Designing a minibinder against a Streptomyces thioesterase domain

How can a small protein grip a surface that is both greasy and charged? This site, on a thioesterase domain-containing protein from Streptomyces, mixes helices rich in leucine and other nonpolar residues with acidic side chains and polar loops. A binder has to cover the former without stranding the latter away from water or a partner.

Target sequence: MILSVDFSTSGRTQASFADFAPRLDPPAAAFWTTLPPTADDAVALDGYVDWWLTDVRESGRRVTAVLGYCAGAVFAAALAERIGAWQDTPALVLFDPELPNTVGLYKDFHAAGDSLASLLMPEELTEFHEAGRQIERRYADDLAAVGPELALIFTRAVGTAAERLELDDDIRDDLAGVFGSLVGYLAAASSIDPLPLWARGIAITSGPPSYPVGREIRFDVDHDDLLRINGVARALSELLSGDRTESTAGR

Starting binder, 63 residues: MKEEVNKAVRALKKGDMEKVREAYLKGSPEEKEIILFFAEANFYGAFPLNKEEQEELIKMLKE

Predicted starting complex, target first:
């Protein structure tokens, strides 16, 4: 089984592991992408890894690799280490690994606002984006401080749109909750120190890595396109074949 | 009033493209426009359809 971690990235620009999995040749027997818990799942920030591992253990499947994209690489490291407690440690493959940060969060906030653009008055969308910029000026790099404030702004904008569309309350609440789920995901990732594990991992990258990695395979592509490149999927297949045979340059 | 919009969004949350299309066909012109908007929007992964399925749904709605 291949286990993968990204934030549900069927967003308009970034490729996801849903785009990546069909590009594998041969196909994986099982390819699982984790989904972040919602508020209804009542998972503590330090419980995300254990929450995912429950399903992995119950599957009875051997995990051959754990993949992580961007901030998902933090969780991928933790999952690979924990799975090593009951089987041979799976391969850890990192795709543009990044620590959780405010730059990505502000980018996602503004993209979330743009996804509401046709449901809001032009001045309401302008106010949404300006409110995000004011939070950035006030708090700068403080992820724990800015996350809840941005989630509140998004919730209010969804409330405005839902009222105009006469959406049922449960639909409104589900749509409003998606940004809060991202905030929770990044906050949960911030509680993990992945750097020791990344330093021994394999990284497939679209640019120079900001952190030490054990081995790098570089592609000259846009970060947002990395997981939809056929050559990237081929590189993973080659790594898993070589890792499984334990091949070396002298053999 | 916007009953077909609510049905379509519930269907989108389940990934049920046939029920989205049923609500679209039954909806008023205003409802159709809103349903098409939701089919084109992802709302940060609120809907389980991948990009290929989303494009297929949009084609189904425009036919």
């Amino acid at each position: 089984m291949i286990l993968s971690v990204d934030f549900s990235t069927s967003g308009r620009t970034q490729a996801s592991f849903a785009d990546f999995a069909p590009r594998l040749d041969p196909p994986a027997a099982a390819f699982w992408t984790t989904l972040p818990p919602t508020a209804d799942d009542a998972v503590a920030l330090d419980g995300y890894v254990d929450w995912w591992l429950t399903d992995v253990r119950e599957s009875g499947r051997r995990v051959t690799a754990v993949l992580g994209y961007c901030a998902g690489a933090v969780f991928a490291a933790a999952l690979a280490e924990r799975i090593g407690a009951w089987q041979d440690t799976p391969a850890l493959v990192l795709f543009d690994p990044e620590l959780p940060n405010t730059v990505g969060l502000y980018k996602d906030f503004h993209a979330a606002g743009d996804s509401l653009a046709s449901l809001l008055m032009p001045e309401e969308l302008t106010e949404f984006h300006e409110a995000g910029r004011q939070i950035e000026r006030r708090y700068a790099d403080d992820l724990a401080a800015v996350g809840p404030e941005l989630a509140l702004i998004f919730t209010r904008a969804v409330g405005t749109a839902a009222e105009r569309l006469e959406l049922d309350d449960d639909i409104r609440d589900d749509l409003a909750g998606v940004f809060g789920s991202l905030v929770g995901y990044l906050a949960a990732a911030s509680s993990i120190d992945p750097l020791p594990l990344w330093a021994r991992g394999i990284a497939i990258t679209s640019g120079p890595p900001s952190y030490p990695v054990g081995r790098e395979i570089r592609f000259d592509v846009d970060h947002d396109d990395l997981l939809r490149i056929n050559g990237v999927a081929r590189a993973l297949s080659e790594l898993l074949s070589g890792d499984r045979t334990e091949s070396t340059a002298g053999r | 009033m916007k009953e077909e919009v609510n049905k379509a969004v519930r269907a989108l949350k389940k990934g049920d493209m046939e029920k989205v299309r049923e609500a679209y066909l039954k909806g008023s012109p205003e409802e159709k426009e809103i349903i098409l908007f939701f089919a084109e929007a992802n709302f940060y992964g609120a809907f389980p359809l991948n990009k290929e399925e989303q494009e297929e749904l949009i084609k189904m709605l425009k036919e």

All structures and binding outcomes here are computed, and none comes from an experiment. Each round makes substitutions in the reference, the best design so far, which at first is the starting binder.

1. What follows from changing glutamate 40 to lysine in the binder's third helix and alanine 46 to aspartate in the next loop? Predicted affinity falls. Glu40 only grazes target Arg12, and Ala46 target Leu175 and Val178, but neither replacement finds a lasting partner. The pose shifts, and binder Phe38 loses target Leu165. A carboxylate plausibly suits the nonpolar patch poorly, and lysine may be repelled by arginine, but the two effects cannot be separated.

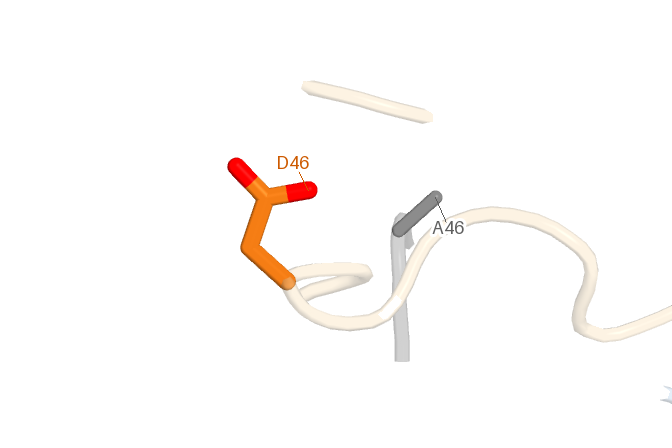
Alanine 46 to aspartate, with the old binder laid onto the new pose and no target residue near enough to draw; in the close-ups, old side chains are gray, new ones orange and target residues blue. These views use one predicted model apiece and draw its polar contacts as dashes; the text goes by what most predictions agree on, which may be fewer bonds.

2. How does the binder fare with asparagine 6 to glutamine, in the first helix, and alanine 46 to glutamine? It underperforms in silico. Gln6 keeps the hydrogen bonds that Asn6 makes to the target backbone at Glu166 and Asp168, but loses contact with Ile171. Gln46 reaches target Val178, while binder Tyr44 parts from target Asp108. The longer amide may fit less snugly at position 6, though either substitution could be responsible.

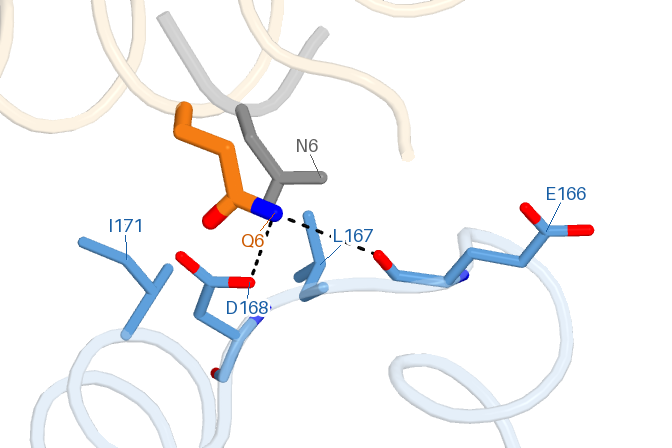
Asparagine 6 to glutamine, with target Glu166, Leu167, Asp168 and Ile171.

3. What about phenylalanine 43 to tyrosine with alanine 46 to arginine, both in the loop after the third helix? Predicted binding is reduced. Phe43 rests against target Leu116 and Leu175, whereas Tyr43 leaves them and merely brushes target Ser10. Arg46 meets target Val178, but binder Phe47 loses target Leu175, and Tyr44 again loses target Asp108. The leucines offer a hydroxyl no side-chain partner, which may explain the ring's departure.

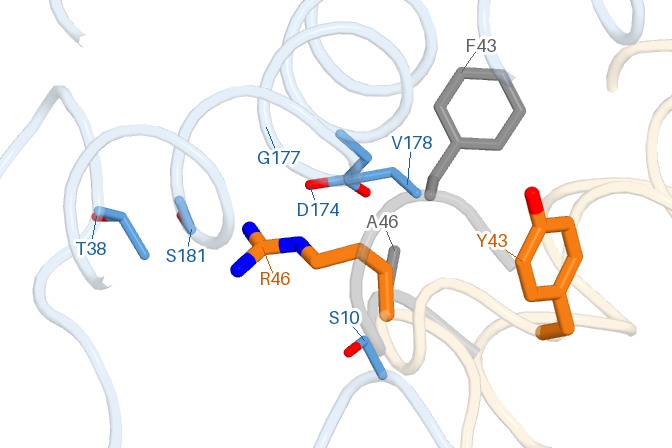
Phenylalanine 43 to tyrosine and alanine 46 to arginine, with the old binder laid onto the new pose and target residues including Ser10, Asp174 and Val178.

4. How does the third helix take phenylalanine 38 to asparagine and glutamate 40 to valine? The pair is predicted to be deleterious. Phe38 spans target Leu165 and Leu175, while the small, polar Asn38 hardly reaches Leu165. Val40 gives up only a faint contact with target Arg12, so the missing ring is the likelier cause.

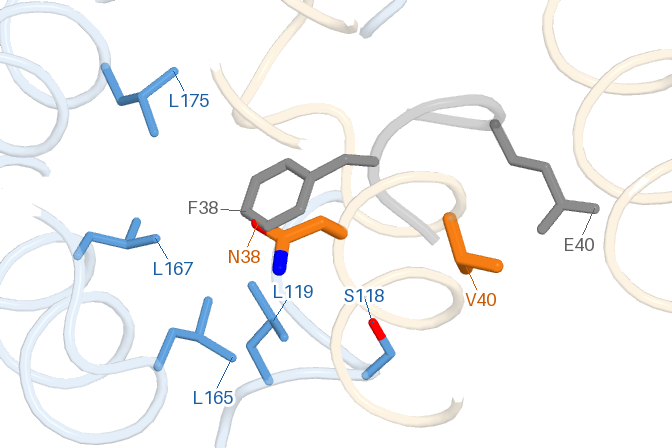
Phenylalanine 38 to asparagine and glutamate 40 to valine, with target residues including Leu119, Leu165 and Leu175.

5. What happens with asparagine 6 to tryptophan and arginine 10 to lysine, a turn apart in the first helix? Predicted affinity falls sharply. The variant cannot be placed on the target with confidence, so only the old contacts offer clues. Asn6 bonds to the target backbone, and Arg10 forms salt bridges with target Asp168 and Asp170. Tryptophan is much bulkier than the amide, and lysine keeps the charge but lacks arginine's broad hydrogen-bonding group.

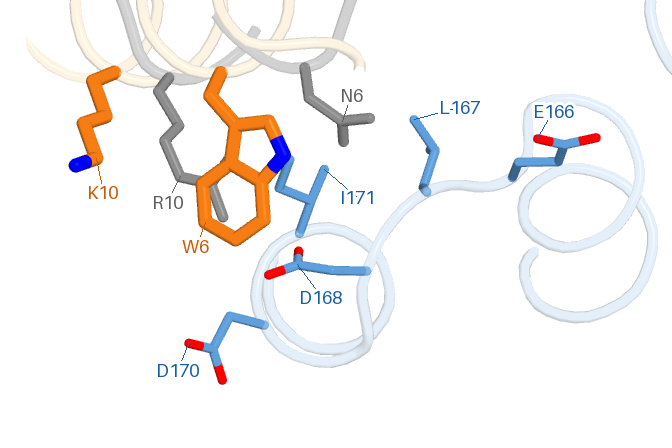
Asparagine 6 to tryptophan and arginine 10 to lysine, with target Glu166, Leu167, Asp168, Asp170 and Ile171.

6. And asparagine 6 to phenylalanine, together with tyrosine 44 to arginine in the loop? This variant underperforms badly in silico, again without a reliable pose. A phenyl ring cannot supply the hydrogen bonds of Asn6. Arginine, meanwhile, puts a charge where Tyr44 bonds to target Asp108 and lies against Ala111, Ala112 and Leu182. Either could be costly.

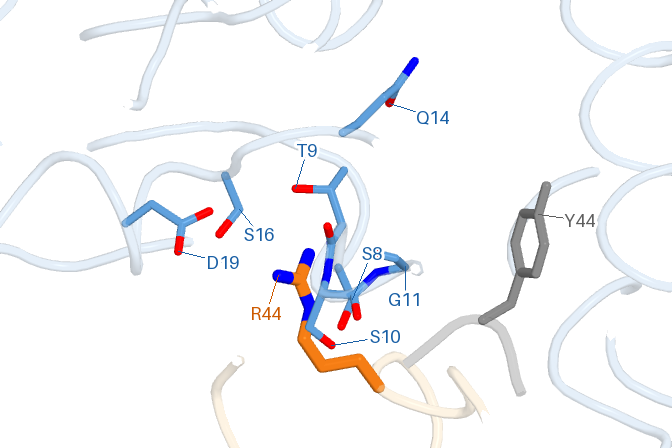
Tyrosine 44 to arginine, with the variant laid onto the earlier design's pose and target residues including Ser8, Ser10 and Gln14.

7. What comes of phenylalanine 47 to leucine in the loop and lysine 51 to glutamate in the fourth helix? Predicted binding is essentially unchanged, and the reference stays. Leu47 loses the ring's contact with target Leu175. Position 51 trades a hydrogen bond to the backbone of target Arg12 for a salt bridge with target Arg228 and a backbone hydrogen bond with target Asp19, whose like charge is now close. Gains and losses may cancel.

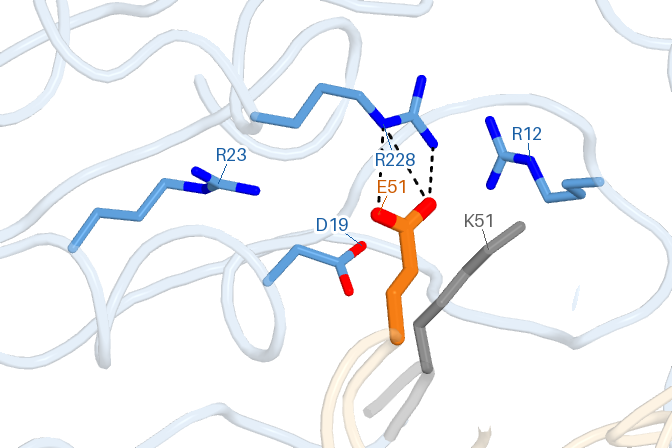
Lysine 51 to glutamate, with target Arg12, Asp19, Arg23 and Arg228.

8. What is the effect of methionine 1 to proline, at the chain's start, with alanine 46 to leucine? Predicted affinity rises, and this design becomes the reference. Leu46 lies against target Asp174, Leu175 and Val178, covering a patch that alanine scarcely reached. Pro1 makes less contact with target Glu166 than methionine did, so leucine is the more plausible contributor. Binder Tyr44 gains target Phe7 and loses Asp108, suggesting that its hydrogen bond there is dispensable.

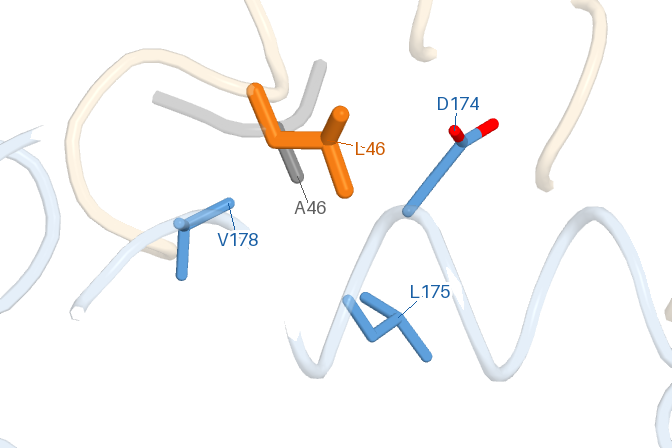
Alanine 46 to leucine, with target Asp174, Leu175 and Val178.

9. How do leucine 46 to lysine and asparagine 50 to valine, in the same loop, work out? Predicted binding is greatly reduced. The pose shifts, and Lys46 abandons target Asp174, Leu175 and Val178 for a glancing contact with Leu35. Val50 loses the contact Asn50 had with target Ala18. The nearby aspartate does not hold the lysine, perhaps because the patch is otherwise nonpolar.

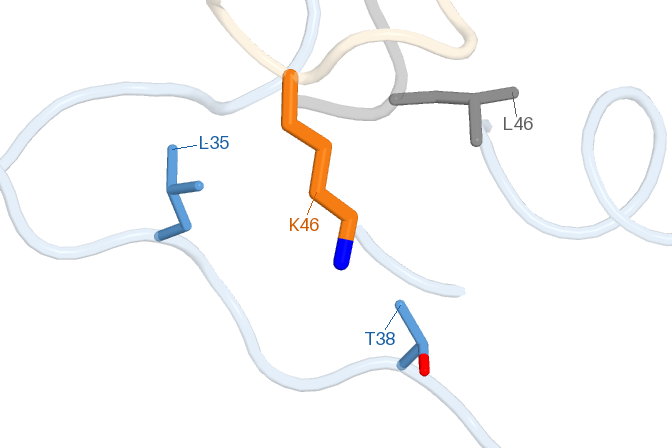
Leucine 46 to lysine, with the old binder laid onto the new pose and target Leu35 and Thr38.

10. What do lysine 2 to serine and alanine 41 to glutamine, just past the third helix, bring? They are predicted to be beneficial, and both enter the reference. Ser2 sits against target Glu166, whereas lysine leaned on Leu165. Gln41 lightly touches target Gly11 and Ser115, where alanine had no steady partner, and binder Phe37 regains target Ser118, lost in round 8. These small adjustments do not clearly explain the gain.

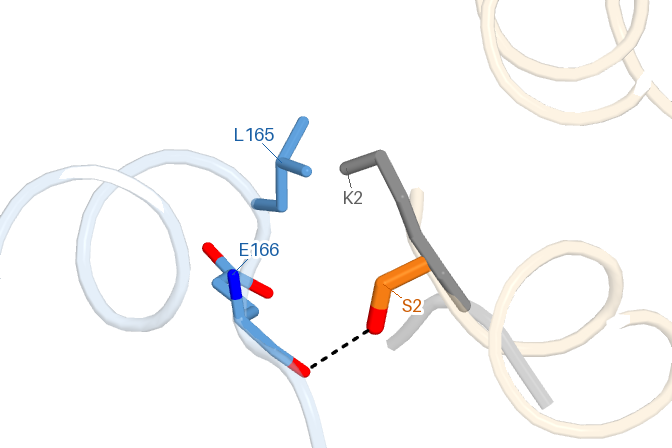
Lysine 2 to serine, with target Leu165 and Glu166.

11. What results from phenylalanine 37 to tyrosine, in the third helix, with lysine 51 to leucine? The variant outperforms the reference in silico and replaces it. Tyr37 keeps the ring's contacts with target Ser115, Ser118 and Leu119 and adds a hydrogen bond to the Ser115 backbone. Unlike the hydroxyl in round 3, this one finds a partner without moving the ring off its site. Leu51 retains the backbone hydrogen bond that Lys51 makes with target Asp19 in this reference, and settles against Ala15, Asp19 and Arg228. Both may contribute.

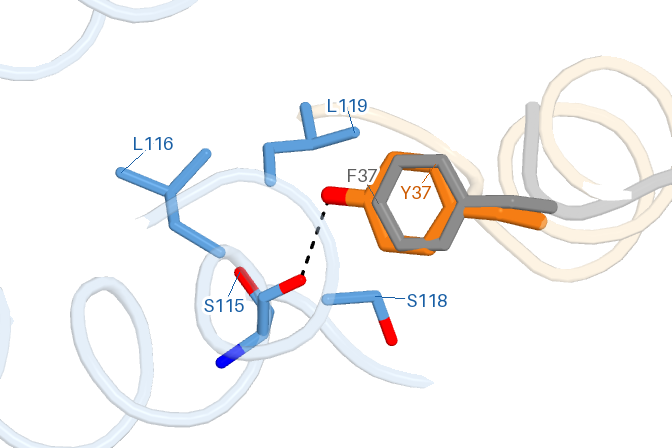
Phenylalanine 37 to tyrosine, with target Ser115, Leu116, Ser118 and Leu119.

12. How does the loop respond to tyrosine 44 to arginine and leucine 46 to methionine? Predicted affinity falls. Tyr44 by now nestles among target Phe7, Ser10, Val178, Phe179 and Leu182. Arg44 leaves this largely nonpolar cluster to hydrogen-bond with target Ser8 and the Gln14 backbone. Met46 keeps leucine's partners, so the likelier explanation is that the new polar bonds do not repay the lost aromatic packing.

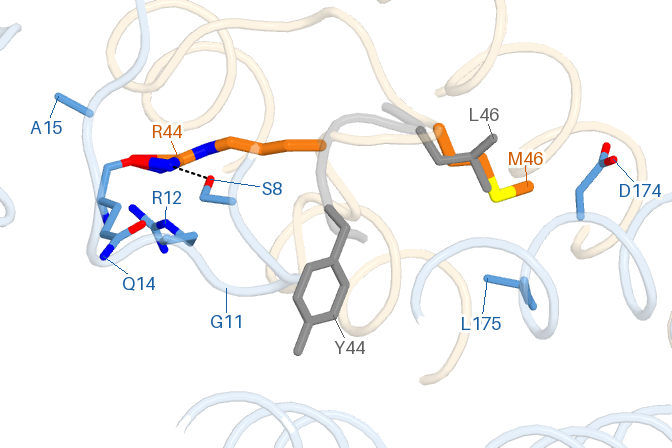
Tyrosine 44 to arginine and leucine 46 to methionine, with target residues including Ser8, Gln14, Asp174 and Leu175.

13. What happens when the first helix takes asparagine 6 to tyrosine and arginine 10 to leucine? The pair is predicted to be strongly deleterious. Both newcomers touch target Ile171, but the backbone hydrogen bonds and the salt bridges to target Asp168 and Asp170 disappear. Binder Ser2 and Leu51 also lose contacts. Nonpolar contact appears a poor exchange for polar pairing along this acidic stretch.

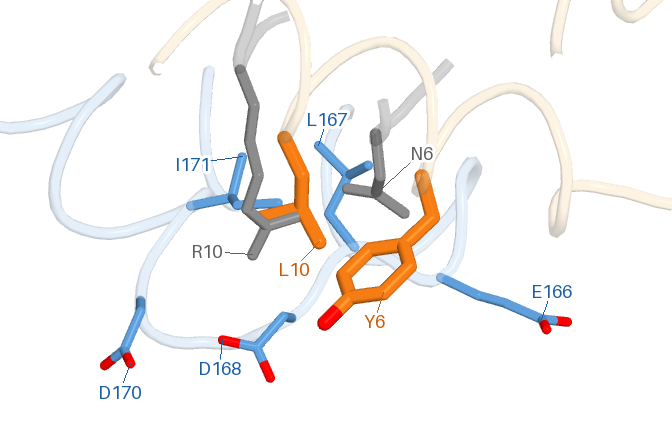
Asparagine 6 to tyrosine and arginine 10 to leucine, with target Glu166, Leu167, Asp168, Asp170 and Ile171.

14. What of glutamate 40 to aspartate with glutamine 54 to methionine, in the fourth helix? The change is predicted to be about neutral and is not kept. Neither original residue has a steady target contact in this reference. Asp40 skims target Arg12 and Met54 lies against it, while binder Arg10 loses its packing against target Asp168. Such peripheral contacts seem to add little.

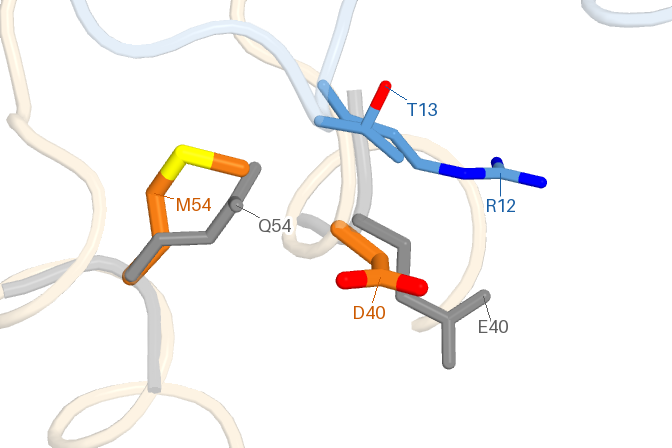
Glutamine 54 to methionine and glutamate 40 to aspartate, with target Arg12 and Thr13.

15. How does the design fare with phenylalanine 38 to tyrosine and glutamine 54 to asparagine? Predicted affinity falls steeply. Asn54 gains a hydrogen bond to target Arg12, but Tyr38 exchanges firm contact with target Leu165 and Leu175 for slight touches on Leu119, Leu165, Leu167 and Leu175. Binder Ser2, Tyr44 and Leu51 lose contacts too. A hydroxyl among leucines is the likely problem, consistent with the polar replacement in round 4.

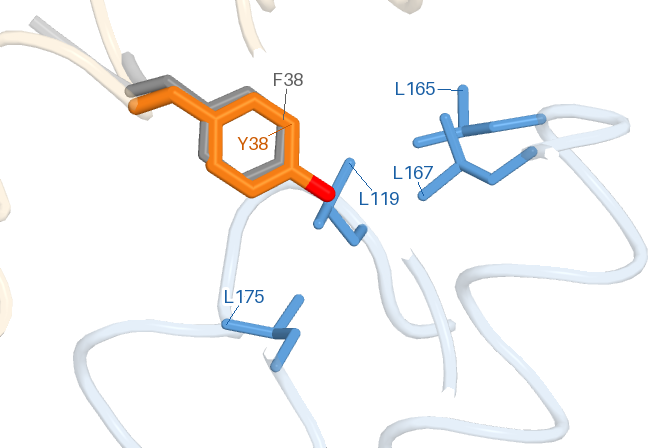
Phenylalanine 38 to tyrosine, with target Leu119, Leu165, Leu167 and Leu175.

The best design is the reference from round 11, which has a confidently modelled interface and far outperforms the start in silico. It carries Pro1, Ser2, Tyr37, Gln41, Leu46 and Leu51.

Final sequence: PSEEVNKAVRALKKGDMEKVREAYLKGSPEEKEIILYFAEQNFYGLFPLNLEEQEELIKMLKE

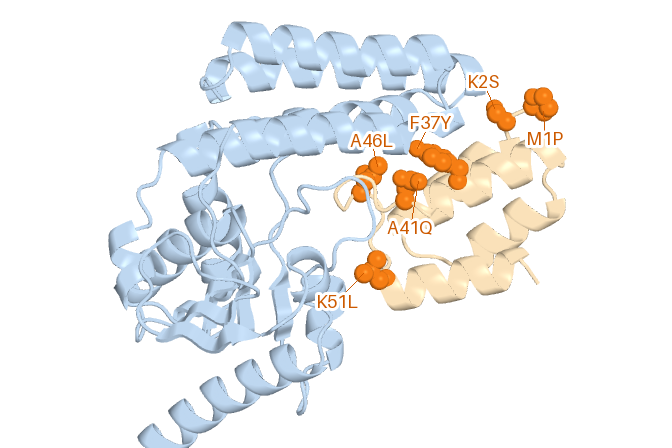
The whole final complex, with the target pale blue, the binder pale orange and side chains that differ from the start as orange spheres.

What does this target want? Because substitutions came in pairs, individual preferences remain inferences. The predictions favor a nonpolar center: binder Phe38 and Phe43 against the target's leucines, Tyr44 in the cluster around target Phe179, and Leu46 over target Leu175 and Val178. Along the target's acidic stretch they favor a short amide at binder position 6 for backbone hydrogen bonds and arginine at 10 for salt bridges. At the edges they favor serine at 2, tyrosine at 37, where its hydroxyl reaches target backbone, and leucine at 51.

The predictions argue against aromatic rings at binder position 6, polar groups at 38 and 43, arginine at 44, and charged or polar side chains at 46. An added hydrogen bond is unlikely to help if it comes at the cost of packing in the nonpolar center.